The target is the HTH lysR-type domain-containing protein from Eubacteriales.

Target sequence: MENNLKVKIRIHLFTNSKCYGPGIQEVLEKVDTFGSLRSAAADMNMAYSKAWKMVKTCEESLGFKLLISSTGGKNGGGAHLTDEARMFMEAYNQYCCEVIAFSEKLLEKKFGFYKNN

Starting binder, a nanobody, with both chains numbered sequentially: QVQLAETGGGLVQPGGARTLSCAASESISKPYAMGWYRQAPGKPRELVAEIYIDGDTKYGDSLKGRFTISRDNAANTVNLQMNNLAPEDTALYYCNAKGLRFSKIRDYWGQGTQVTVSS

Computed backbone of the complex, before any changes:
């Protein structure tokens, strides 16, 4: 099967304003991986202040905490995901996965005539 | 660290049947698609079968309904039932999983399991 078209989908969830999308999902996944918001932001080449603001804005829009901060430690403290964050991240991941799966099937259906010469 | 583990390859007679199995490590949680690809020497890797998170399936054109992909509800495992095997089915069979991590599509590949159909 030769289909050279590909599709990219970026999903943003809204309450009264945009509050959750691929950026915040990546930040949270990297906090879970690295144990701090500073390390997550650094890995994304993002200013720490921007990452912090993204998290706080998202928490305000969703109405629950995403991170539990700790103080002290070698790098100025760490962060852990809340249970609410883990639940939301899992749901977002599954939502995106289902959309992507459907989109790939639809791409073949609608554009199966396309061949890259 | 092994993320996909294939089993079930080996030697089989023409007309025979074989089931391939692939277990995904827990680090690949809930991929949106899993499947099997194969590659015979000197040929490009080709789709054999794919099963999506919603249960829909897709098969390679050359298989003529001889192969069936399914999920095992006991584990994060996908199975490929191959029937009426012919020498043309001789290939290295790779498990593939597609997921989302760090907001990017991630392709995971097994090391492959050889299926050889001899006369």
């Amino acid at each position: 099967m030769e289909n050279n078209l590909k599709v990219k989908i970026r999903i943003h969830l809204f309450t009264n304003s945009k509050c959750y999308g691929p950026g915040i999902q990546e930040v949270l996944e990297k906090v879970d991986t690295f144990g701090s918001l500073r390390s997550a932001a650094a890995d994304m080449n993002m200013a720490y202040s921007k990452a912090w603001k993204m998290v706080k804005t998202c928490e305000e829009s969703l109405g629950f905490k995403l991170l539990i901060s700790s103080t002290g430690g070698k790098n100025g403290g760490g962060a852990h995901l809340t249970d609410e964050a883990r639940m939301f991240m899992e749901a977002y991941n599954q939502y995106c996965c289902e959309v992507i799966a459907f989109s790939e099937k639809l791409l073949e259906k609608k554009f199966g005539f396309y061949k890259n010469n | 660290q092994v993320q996909l583990a294939e089993t079930g390859g080996g030697l089989v007679q023409p007309g025979g049947a074989r089931t391939l199995s692939c277990a995904a490590s827990e680090s690949i949680s809930k991929p949106y698609a899993m499947g099997w690809y194969r590659q015979a020497p000197g040929k490009p890797r080709e789709l054999v079968a794919e099963i999506y998170i919603d249960g829909d399936t897709k098969y390679g054109d050359s298989l003529k309904g001889r192969f069936t992909i399914s999920r095992d509800n006991a584990a994060n495992t996908v199975n490929l039932q191959m029937n009426n095997l012919a020498p043309e089915d001789t290939a290295l069979y790779y498990c593939n999983a597609k997921g989302l991590r760090f907001s990017k599509i991630r392709d995971y590949w097994g090391q492959g399991t050889q299926v050889t159909v001899s006369s």

Every structure here is modelled, and every verdict on a variant rests on computed scoring of the interface, not on measured affinity.

What do Y32E and L100I together do to the predicted strength of the complex? The running best is, for now, the starting design. Its Tyr32, in the first CDR loop, packs on target Cys97, Ile100, Ala101 and Glu104 and hydrogen-bonds to Glu104. Its Leu100, in the third CDR loop, packs on target Cys96, Cys97 and Ile100, and its backbone hydrogen-bonds to Asn93. The pair is predicted to weaken the complex greatly, so the running best stays. The model finds no reliable placement for either new side chain. A likely factor is charge, since Y32E sets a negative group where Tyr32 met the target's own Glu104, but the two mutations can't be separated.

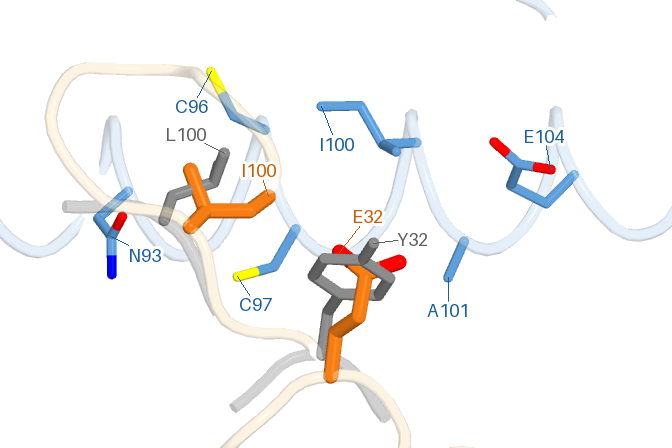
Close-up of Y32E and L100I, with the old side chains in gray, the new ones in orange and target residues, including Cys97, Ile100 and Glu104, in blue. Dashes in these pictures mark polar contacts in a single prediction; the text counts only contacts that most of the models share.

For predicted binding to the target, is the R101Y variant an upgrade or a downgrade? Binder Arg101 sits in the third CDR loop and hydrogen-bonds to target Thr33. The variant is a predicted downgrade, and the running best is unchanged. Tyr101 has no dependable position in the model, so there are no new contacts to read. Perhaps a rigid aromatic ring is a poor stand-in for a long, flexible, charged chain here.

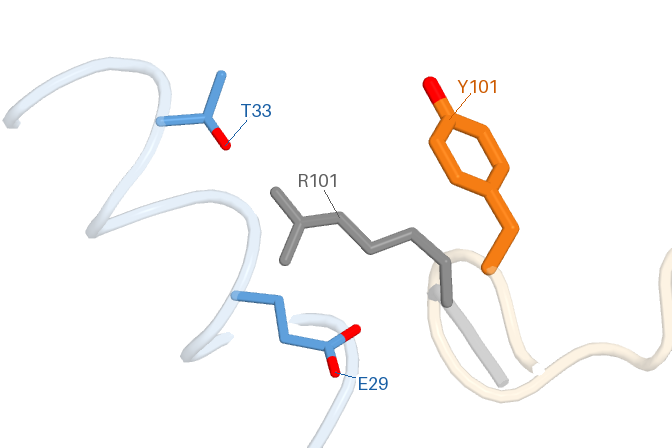
Close-up of R101Y near target Glu29 and Thr33.

I am working through a panel of designs and would really appreciate your view: do Y32W and D54E make the binder stick better to the target, as far as the model can tell? Tyr32 makes the contacts described above, centered on target Ile100 and Glu104. Asp54, in the second CDR loop, forms a salt bridge with target Lys105. No, predicted binding gets worse, and the starting design remains the running best. Neither new side chain is placed with any certainty. D54E keeps the negative charge and Y32W keeps an aromatic ring, so size may be the trouble, though the contacts don't show which mutation matters.

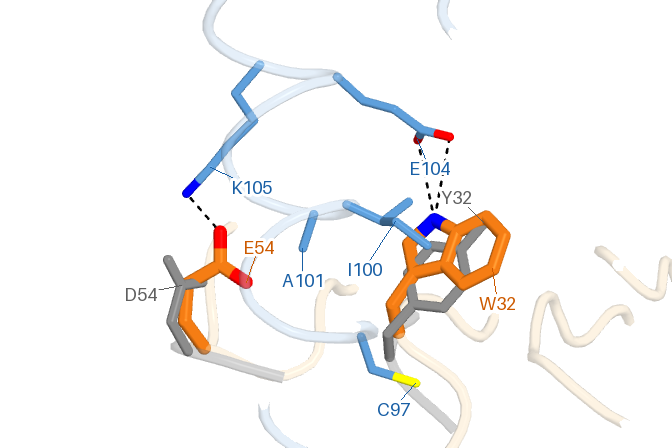
Close-up of Y32W and D54E near target Ile100, Glu104 and Lys105.

Is I105Q a neutral change as far as predicted binding goes? Ile105, late in the third CDR loop, packs on target Ile100. Yes, it is predicted to be neutral, and the running best stays as it was. Gln105 still packs on Ile100, adds Lys8, and its side chain hydrogen-bonds to the backbone of target Val7 and Ile9. Elsewhere, binder Ser103 now packs on target Gln25, while the hydrogen bonds from Leu100 to Asn93 and from Arg101 to Thr33 disappear. Plausibly, the polar contacts gained and lost offset each other.

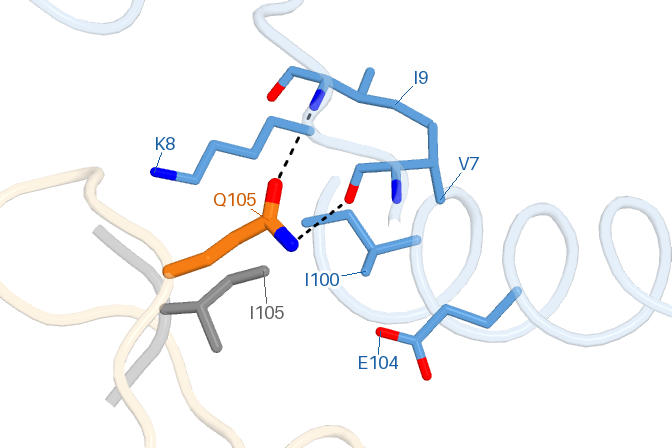
Close-up of I105Q near target Val7, Lys8, Ile9 and Ile100.

What is the expected affinity change when F102W and I105Q are made together? Phe102, in the third CDR loop, packs on target Glu26, Glu29 and Lys30, and its backbone hydrogen-bonds to Glu29. Ile105 packs on target Ile100. The expected change is an increase, and this variant becomes the running best. Trp102 keeps all of Phe102's contacts and adds Thr33. Gln105 makes the same contacts as when it was tried alone, and binder Lys98 gains a salt bridge with target Glu104. Because I105Q alone comes out level, the larger aromatic surface of Trp102 is the likelier source of the gain.

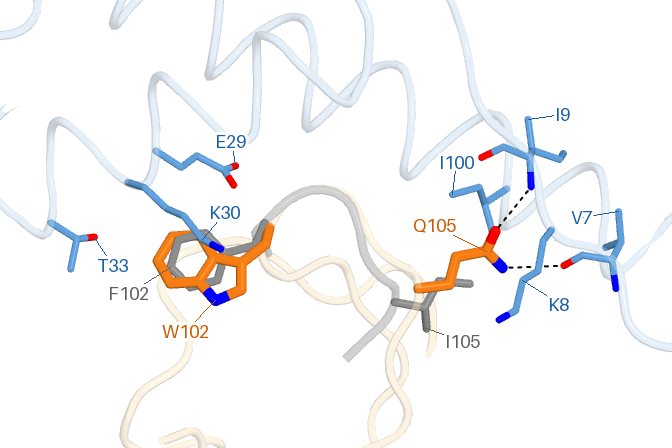
Close-up of F102W and I105Q near target Glu29, Lys30, Thr33 and Ile100.

How would S103D change the binder's predicted engagement with the target? In the running best, Ser103 in the third CDR loop packs on target Pro22 and Gln25, and its side chain hydrogen-bonds to the backbone of Pro22. The mutation is predicted to weaken engagement severely, and it is not carried forward. The model gives Asp103 no trustworthy position. A negative charge probably suits this spot badly, with target Glu26 and Glu29 nearby.

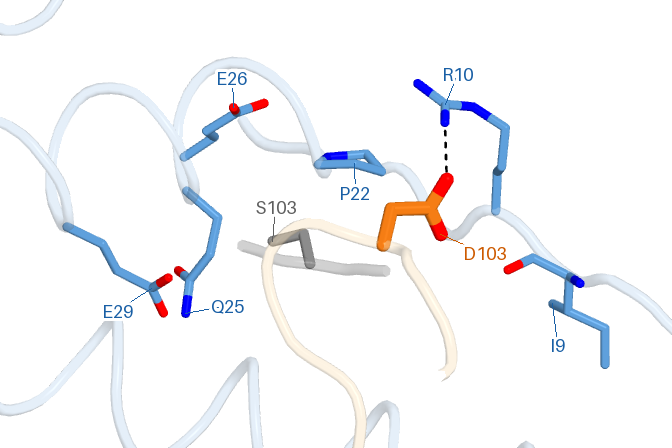
Close-up of S103D near target Pro22, Gln25, Glu26 and Glu29.

What does Q105E do to the predicted strength of the complex? Gln105 packs on target Lys8 and Ile100, and its side chain hydrogen-bonds to the backbone of Val7 and Ile9. The mutation is predicted to weaken the complex, so the running best keeps Gln105. Glu105 retains only the packing on Ile100, and the salt bridge between binder Lys98 and target Glu104 is gone. The likely reason is repulsion, as the new negative charge lies close to that same Glu104.

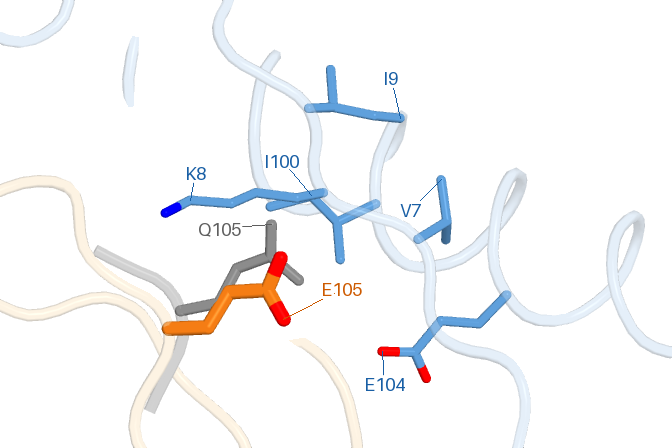
Close-up of Q105E near target Val7, Ile9, Ile100 and Glu104.

For predicted binding to the target, is the W102A variant an upgrade or a downgrade? Trp102 packs on target Glu26, Glu29, Lys30 and Thr33, with a backbone hydrogen bond to Glu29. It is a steep predicted downgrade, and the running best stands. Ala102 keeps the backbone hydrogen bond but packs only on Glu26. Since the backbone contact survives, the loss most likely comes from the missing aromatic side chain.

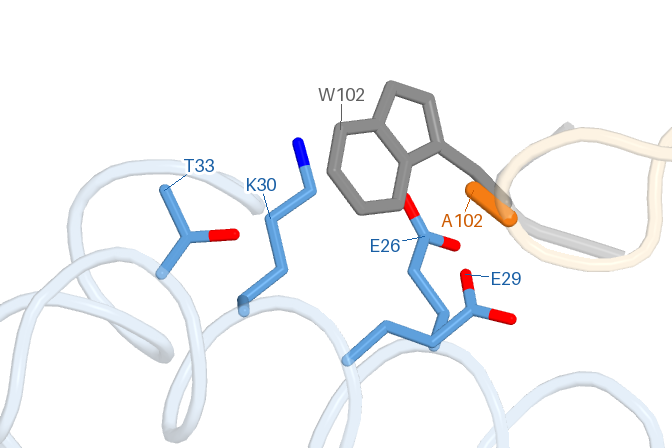
Close-up of W102A near target Glu26, Glu29, Lys30 and Thr33.

Here is another from the panel, and your view would be welcome: does Q105T make the binder stick better to the target, by prediction? Gln105 still has its packing on target Lys8 and Ile100 and its side-chain hydrogen bonds to the backbone of Val7 and Ile9. No, predicted binding gets worse, and Gln105 stays. Thr105 packs on Ile100 alone, and the Lys98 salt bridge with target Glu104 is lost again. Thr is probably too short, offering neither the reach of Gln nor the greasy surface of the original Ile.

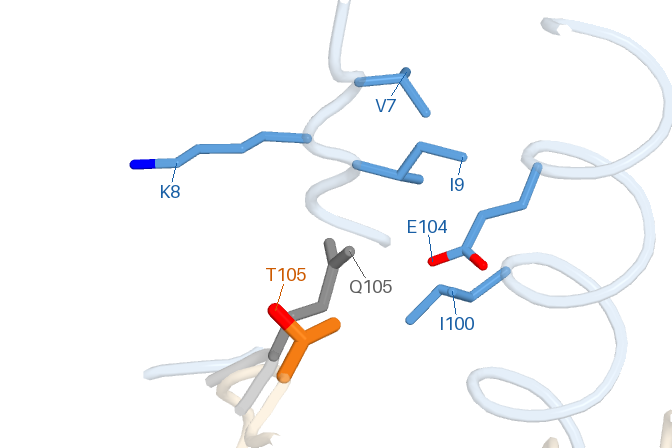
Close-up of Q105T near target Val7, Lys8, Ile9 and Ile100.

Is K98R a neutral change as far as predicted binding goes? Lys98, at the start of the third CDR loop, forms a salt bridge with target Glu104. No, it is predicted to be beneficial, and the variant becomes the running best. Arg98 makes the same salt bridge with Glu104. The positive charge is preserved, which fits an acidic partner, but the contacts don't explain why Arg should do better than Lys.

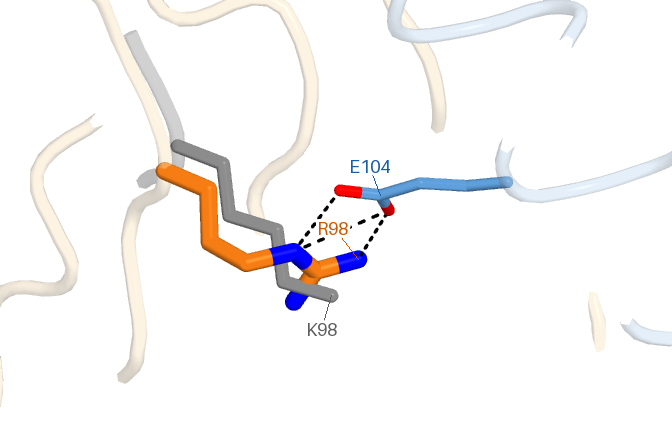
Close-up of K98R facing target Glu104.

What is the expected affinity change for the variant carrying S103A and D107E? Ser103 packs on target Pro22 and Gln25. Asp107, at the far end of the third CDR loop, has only marginal contact with target Lys6. An increase is expected, and this variant becomes the running best. Ala103 keeps the packing on Pro22 and Gln25, while Glu107 forms a salt bridge with Lys6. Leu100 no longer packs on target Ile100. The longer acidic side chain probably helps by reaching Lys6, but the two mutations are never tested apart, so the credit stays shared.

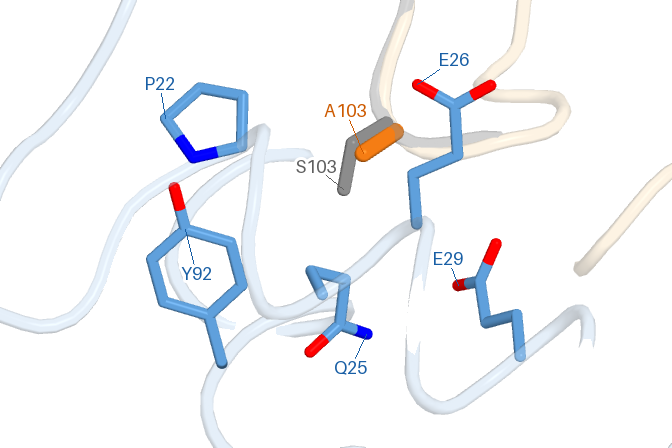
Close-up of S103A near target Pro22, Gln25 and Tyr92.

How would D54F and W102F together change the binder's predicted engagement with the target? Asp54 holds its salt bridge with target Lys105, and Trp102 packs on target Glu26, Glu29, Lys30 and Thr33. The pair is predicted to weaken engagement, and the running best remains. Phe54 packs on target Glu98 and Phe102 instead of pairing with Lys105. The binder's own Phe102 keeps the backbone hydrogen bond to Glu29 and most of the packing, but not Thr33. Tyr52 gains contacts with target Glu104, and Leu100 gains Cys96. Losing the charge pair and some aromatic surface may outweigh these gains, though neither loss can be singled out.

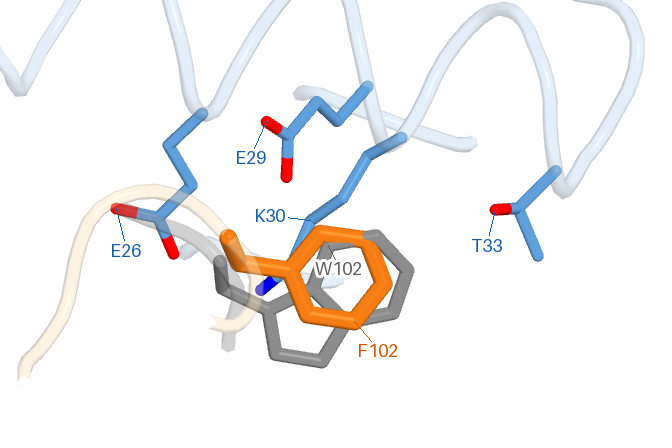
Close-up of W102F near target Glu26, Glu29, Lys30 and Thr33.

What do K30T and I53N do to the predicted strength of the complex? Lys30, in the first CDR loop, forms a salt bridge with target Glu90. Ile53, in the second, packs on target Glu98. Nothing notable is predicted, and the running best is kept. Neither Thr30 nor Asn53 holds a lasting contact with the target, but binder Tyr32 and Tyr52 both now pack on Glu104, and Tyr52 also hydrogen-bonds to it. Those new contacts may make up for the ones given up.

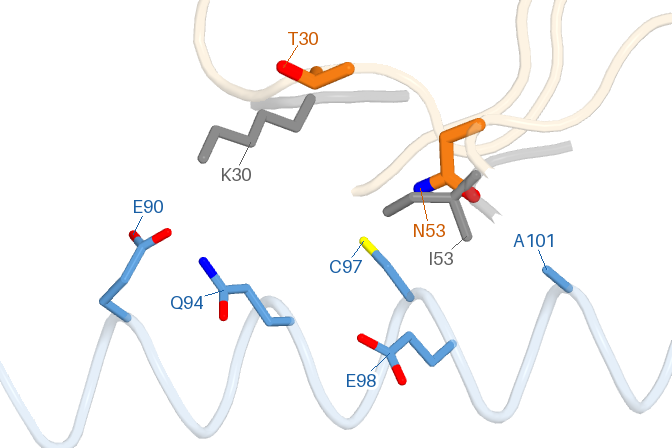
Close-up of K30T and I53N near target Glu90, Gln94 and Glu98.

For predicted binding to the target, is the variant with Y52V and D56R an upgrade or a downgrade? Both positions are in the second CDR loop. Tyr52 packs on target Ala101 and Lys105, and Asp56 forms a salt bridge with Lys105. It is a large predicted downgrade, and the running best is untouched. The model can't settle where either new side chain goes. Charge offers a likely reason, since D56R sets a positive group where a negative one paired with Lys105, but Y52V also removes an aromatic ring and may share the blame.

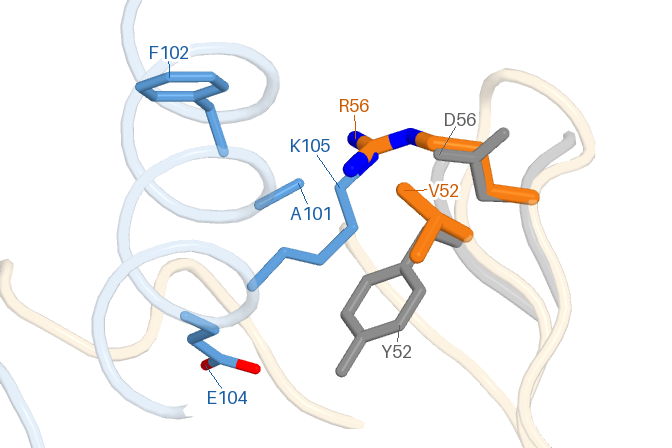
Close-up of Y52V and D56R, laid onto the earlier design's pose, near target Ala101, Glu104 and Lys105.

Another design on the panel raises the same question: does A103L make the binder stick better to the target, according to the model? Ala103 packs on target Pro22 and Gln25. No, predicted binding gets much worse, and Ala103 stays. Leu103 packs on Pro22 and Gln25 and also on Tyr92 and Cys96, and binder Tyr32 and Leu100 pick up extra packing. Meanwhile Trp102 loses its backbone hydrogen bond to Glu29 and its packing on Thr33. The bulkier side chain probably disturbs its neighbor, Trp102.

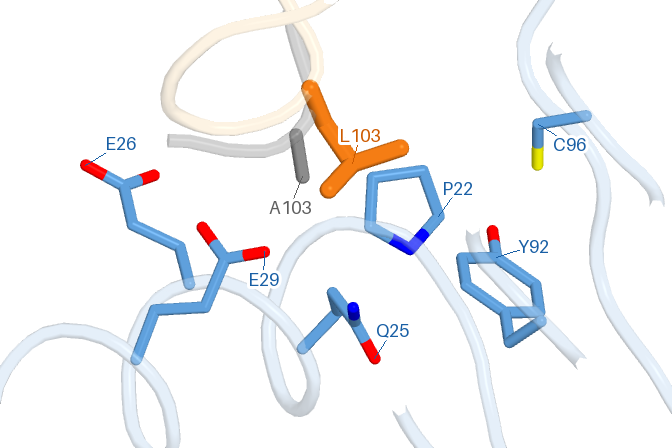
Close-up of A103L near target Pro22, Gln25, Tyr92 and Cys96.

Is the combination of Y32K and K104R a neutral change as far as predicted binding goes? Tyr32 packs on target Cys97, Ile100 and Ala101 and hydrogen-bonds to Glu104. Lys104, in the third CDR loop, has only a glancing contact with target Glu26. No, it is predicted to be strongly detrimental, and the running best holds. Neither replacement has a position the model can commit to. K104R keeps its charge, whereas Y32K gives up an aromatic ring over a largely nonpolar patch, so the latter is the likelier problem, though this isn't isolated.

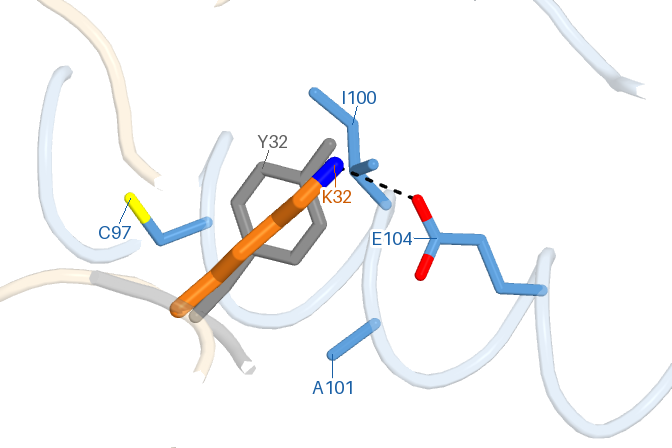
Close-up of Y32K near target Cys97, Ile100, Ala101 and Glu104.

What is the expected affinity change for the variant with Y32R and L100F? Tyr32 has the contacts just described, and Leu100 packs on target Cys97. A decrease is expected, so the running best carries on. Arg32 packs on Ile100, Ala101 and Glu104 and forms a salt bridge with Glu104, while Phe100 packs on Cys96, Cys97 and Ile100. Ile53 loses its packing on target Glu98. On paper these contacts look at least as rich as before, so they don't explain the result.

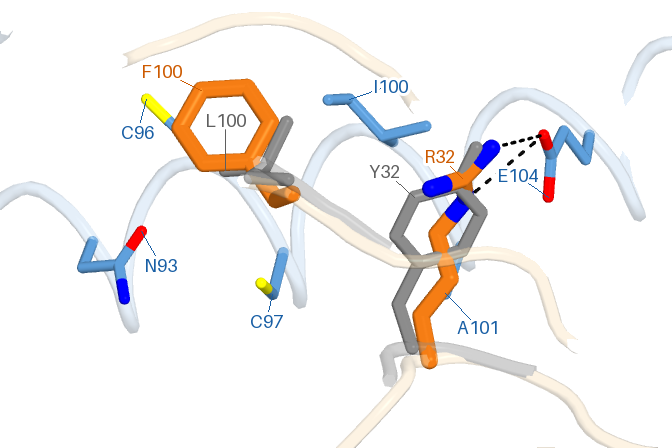
Close-up of Y32R and L100F near target Cys96, Cys97, Ile100 and Glu104.

How would L100W and W102E together change the binder's predicted engagement with the target? Leu100 packs on target Cys97, and Trp102 packs on Glu26, Glu29, Lys30 and Thr33, with its backbone hydrogen bond to Glu29. The pair is predicted to weaken engagement drastically, and the running best stays. Trp100 packs on Asn93, Cys96 and Ile100. Glu102 forms a salt bridge with target Lys30 and keeps the backbone hydrogen bond, but it sits close to Glu26, and binder Glu107 loses its salt bridge with Lys6. Exchanging a broad aromatic surface for a negative charge beside acidic residues is the likeliest cause, though L100W may contribute.

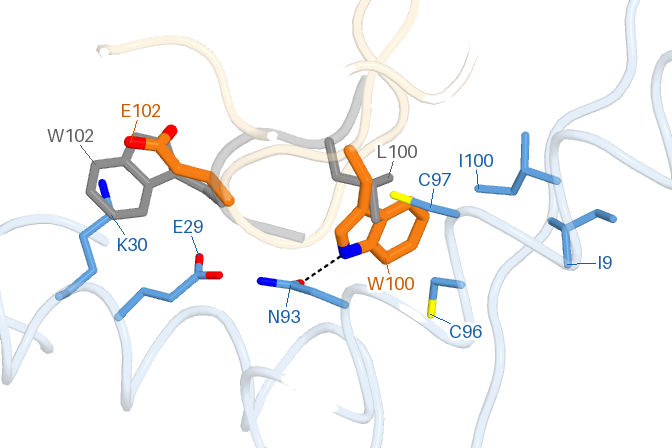
Close-up of L100W and W102E near target Glu29, Lys30, Cys96 and Ile100.

The overall best is therefore the starting design with K98R, F102W, S103A, I105Q and D107E, and it is predicted to be far better than the start.

Final sequence: QVQLAETGGGLVQPGGARTLSCAASESISKPYAMGWYRQAPGKPRELVAEIYIDGDTKYGDSLKGRFTISRDNAANTVNLQMNNLAPEDTALYYCNARGLRWAKQREYWGQGTQVTVSS

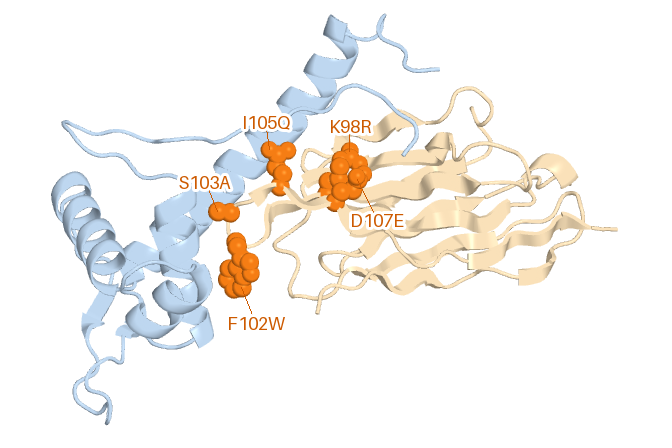
The whole final complex, with the target in pale blue, the binder in pale orange and the side chains that differ from the start as orange spheres.

What the predictions favor is a third CDR loop that does most of the work, supported by the other two. Position 102 wants a large aromatic side chain against target Glu26, Glu29, Lys30 and Thr33. Trp appears better than Phe, and Ala is clearly poor. Position 103, beside target Pro22 and Gln25, wants something small and uncharged: Ser and Ala are tolerated, but Asp and Leu are not. Position 105 accepts Ile or Gln, while Thr and Glu do worse. Position 98 wants a positive charge facing target Glu104, with Arg favored over Lys. Glu107 is worth keeping for its salt bridge with target Lys6, although its benefit was never separated from that of S103A. Arg101 is also best left alone, as Tyr fares worse there.

Other lessons are less certain because the mutations came in pairs. Every variant that replaces Tyr32, which lies over target Cys97, Ile100 and Ala101, is predicted to be worse, and so is every variant that replaces Leu100. Asp54 and Asp56 both pair with target Lys105, and variants that change either one also do worse, so negative charge there seems worth keeping. Lys30 and Ile53 look more open to change, at least together. The target's surface is rich in Glu, so the main thing to avoid is a new negative charge near Glu26, Glu29 or Glu104. Acidic side chains belong opposite its lysines, Lys6 and Lys105.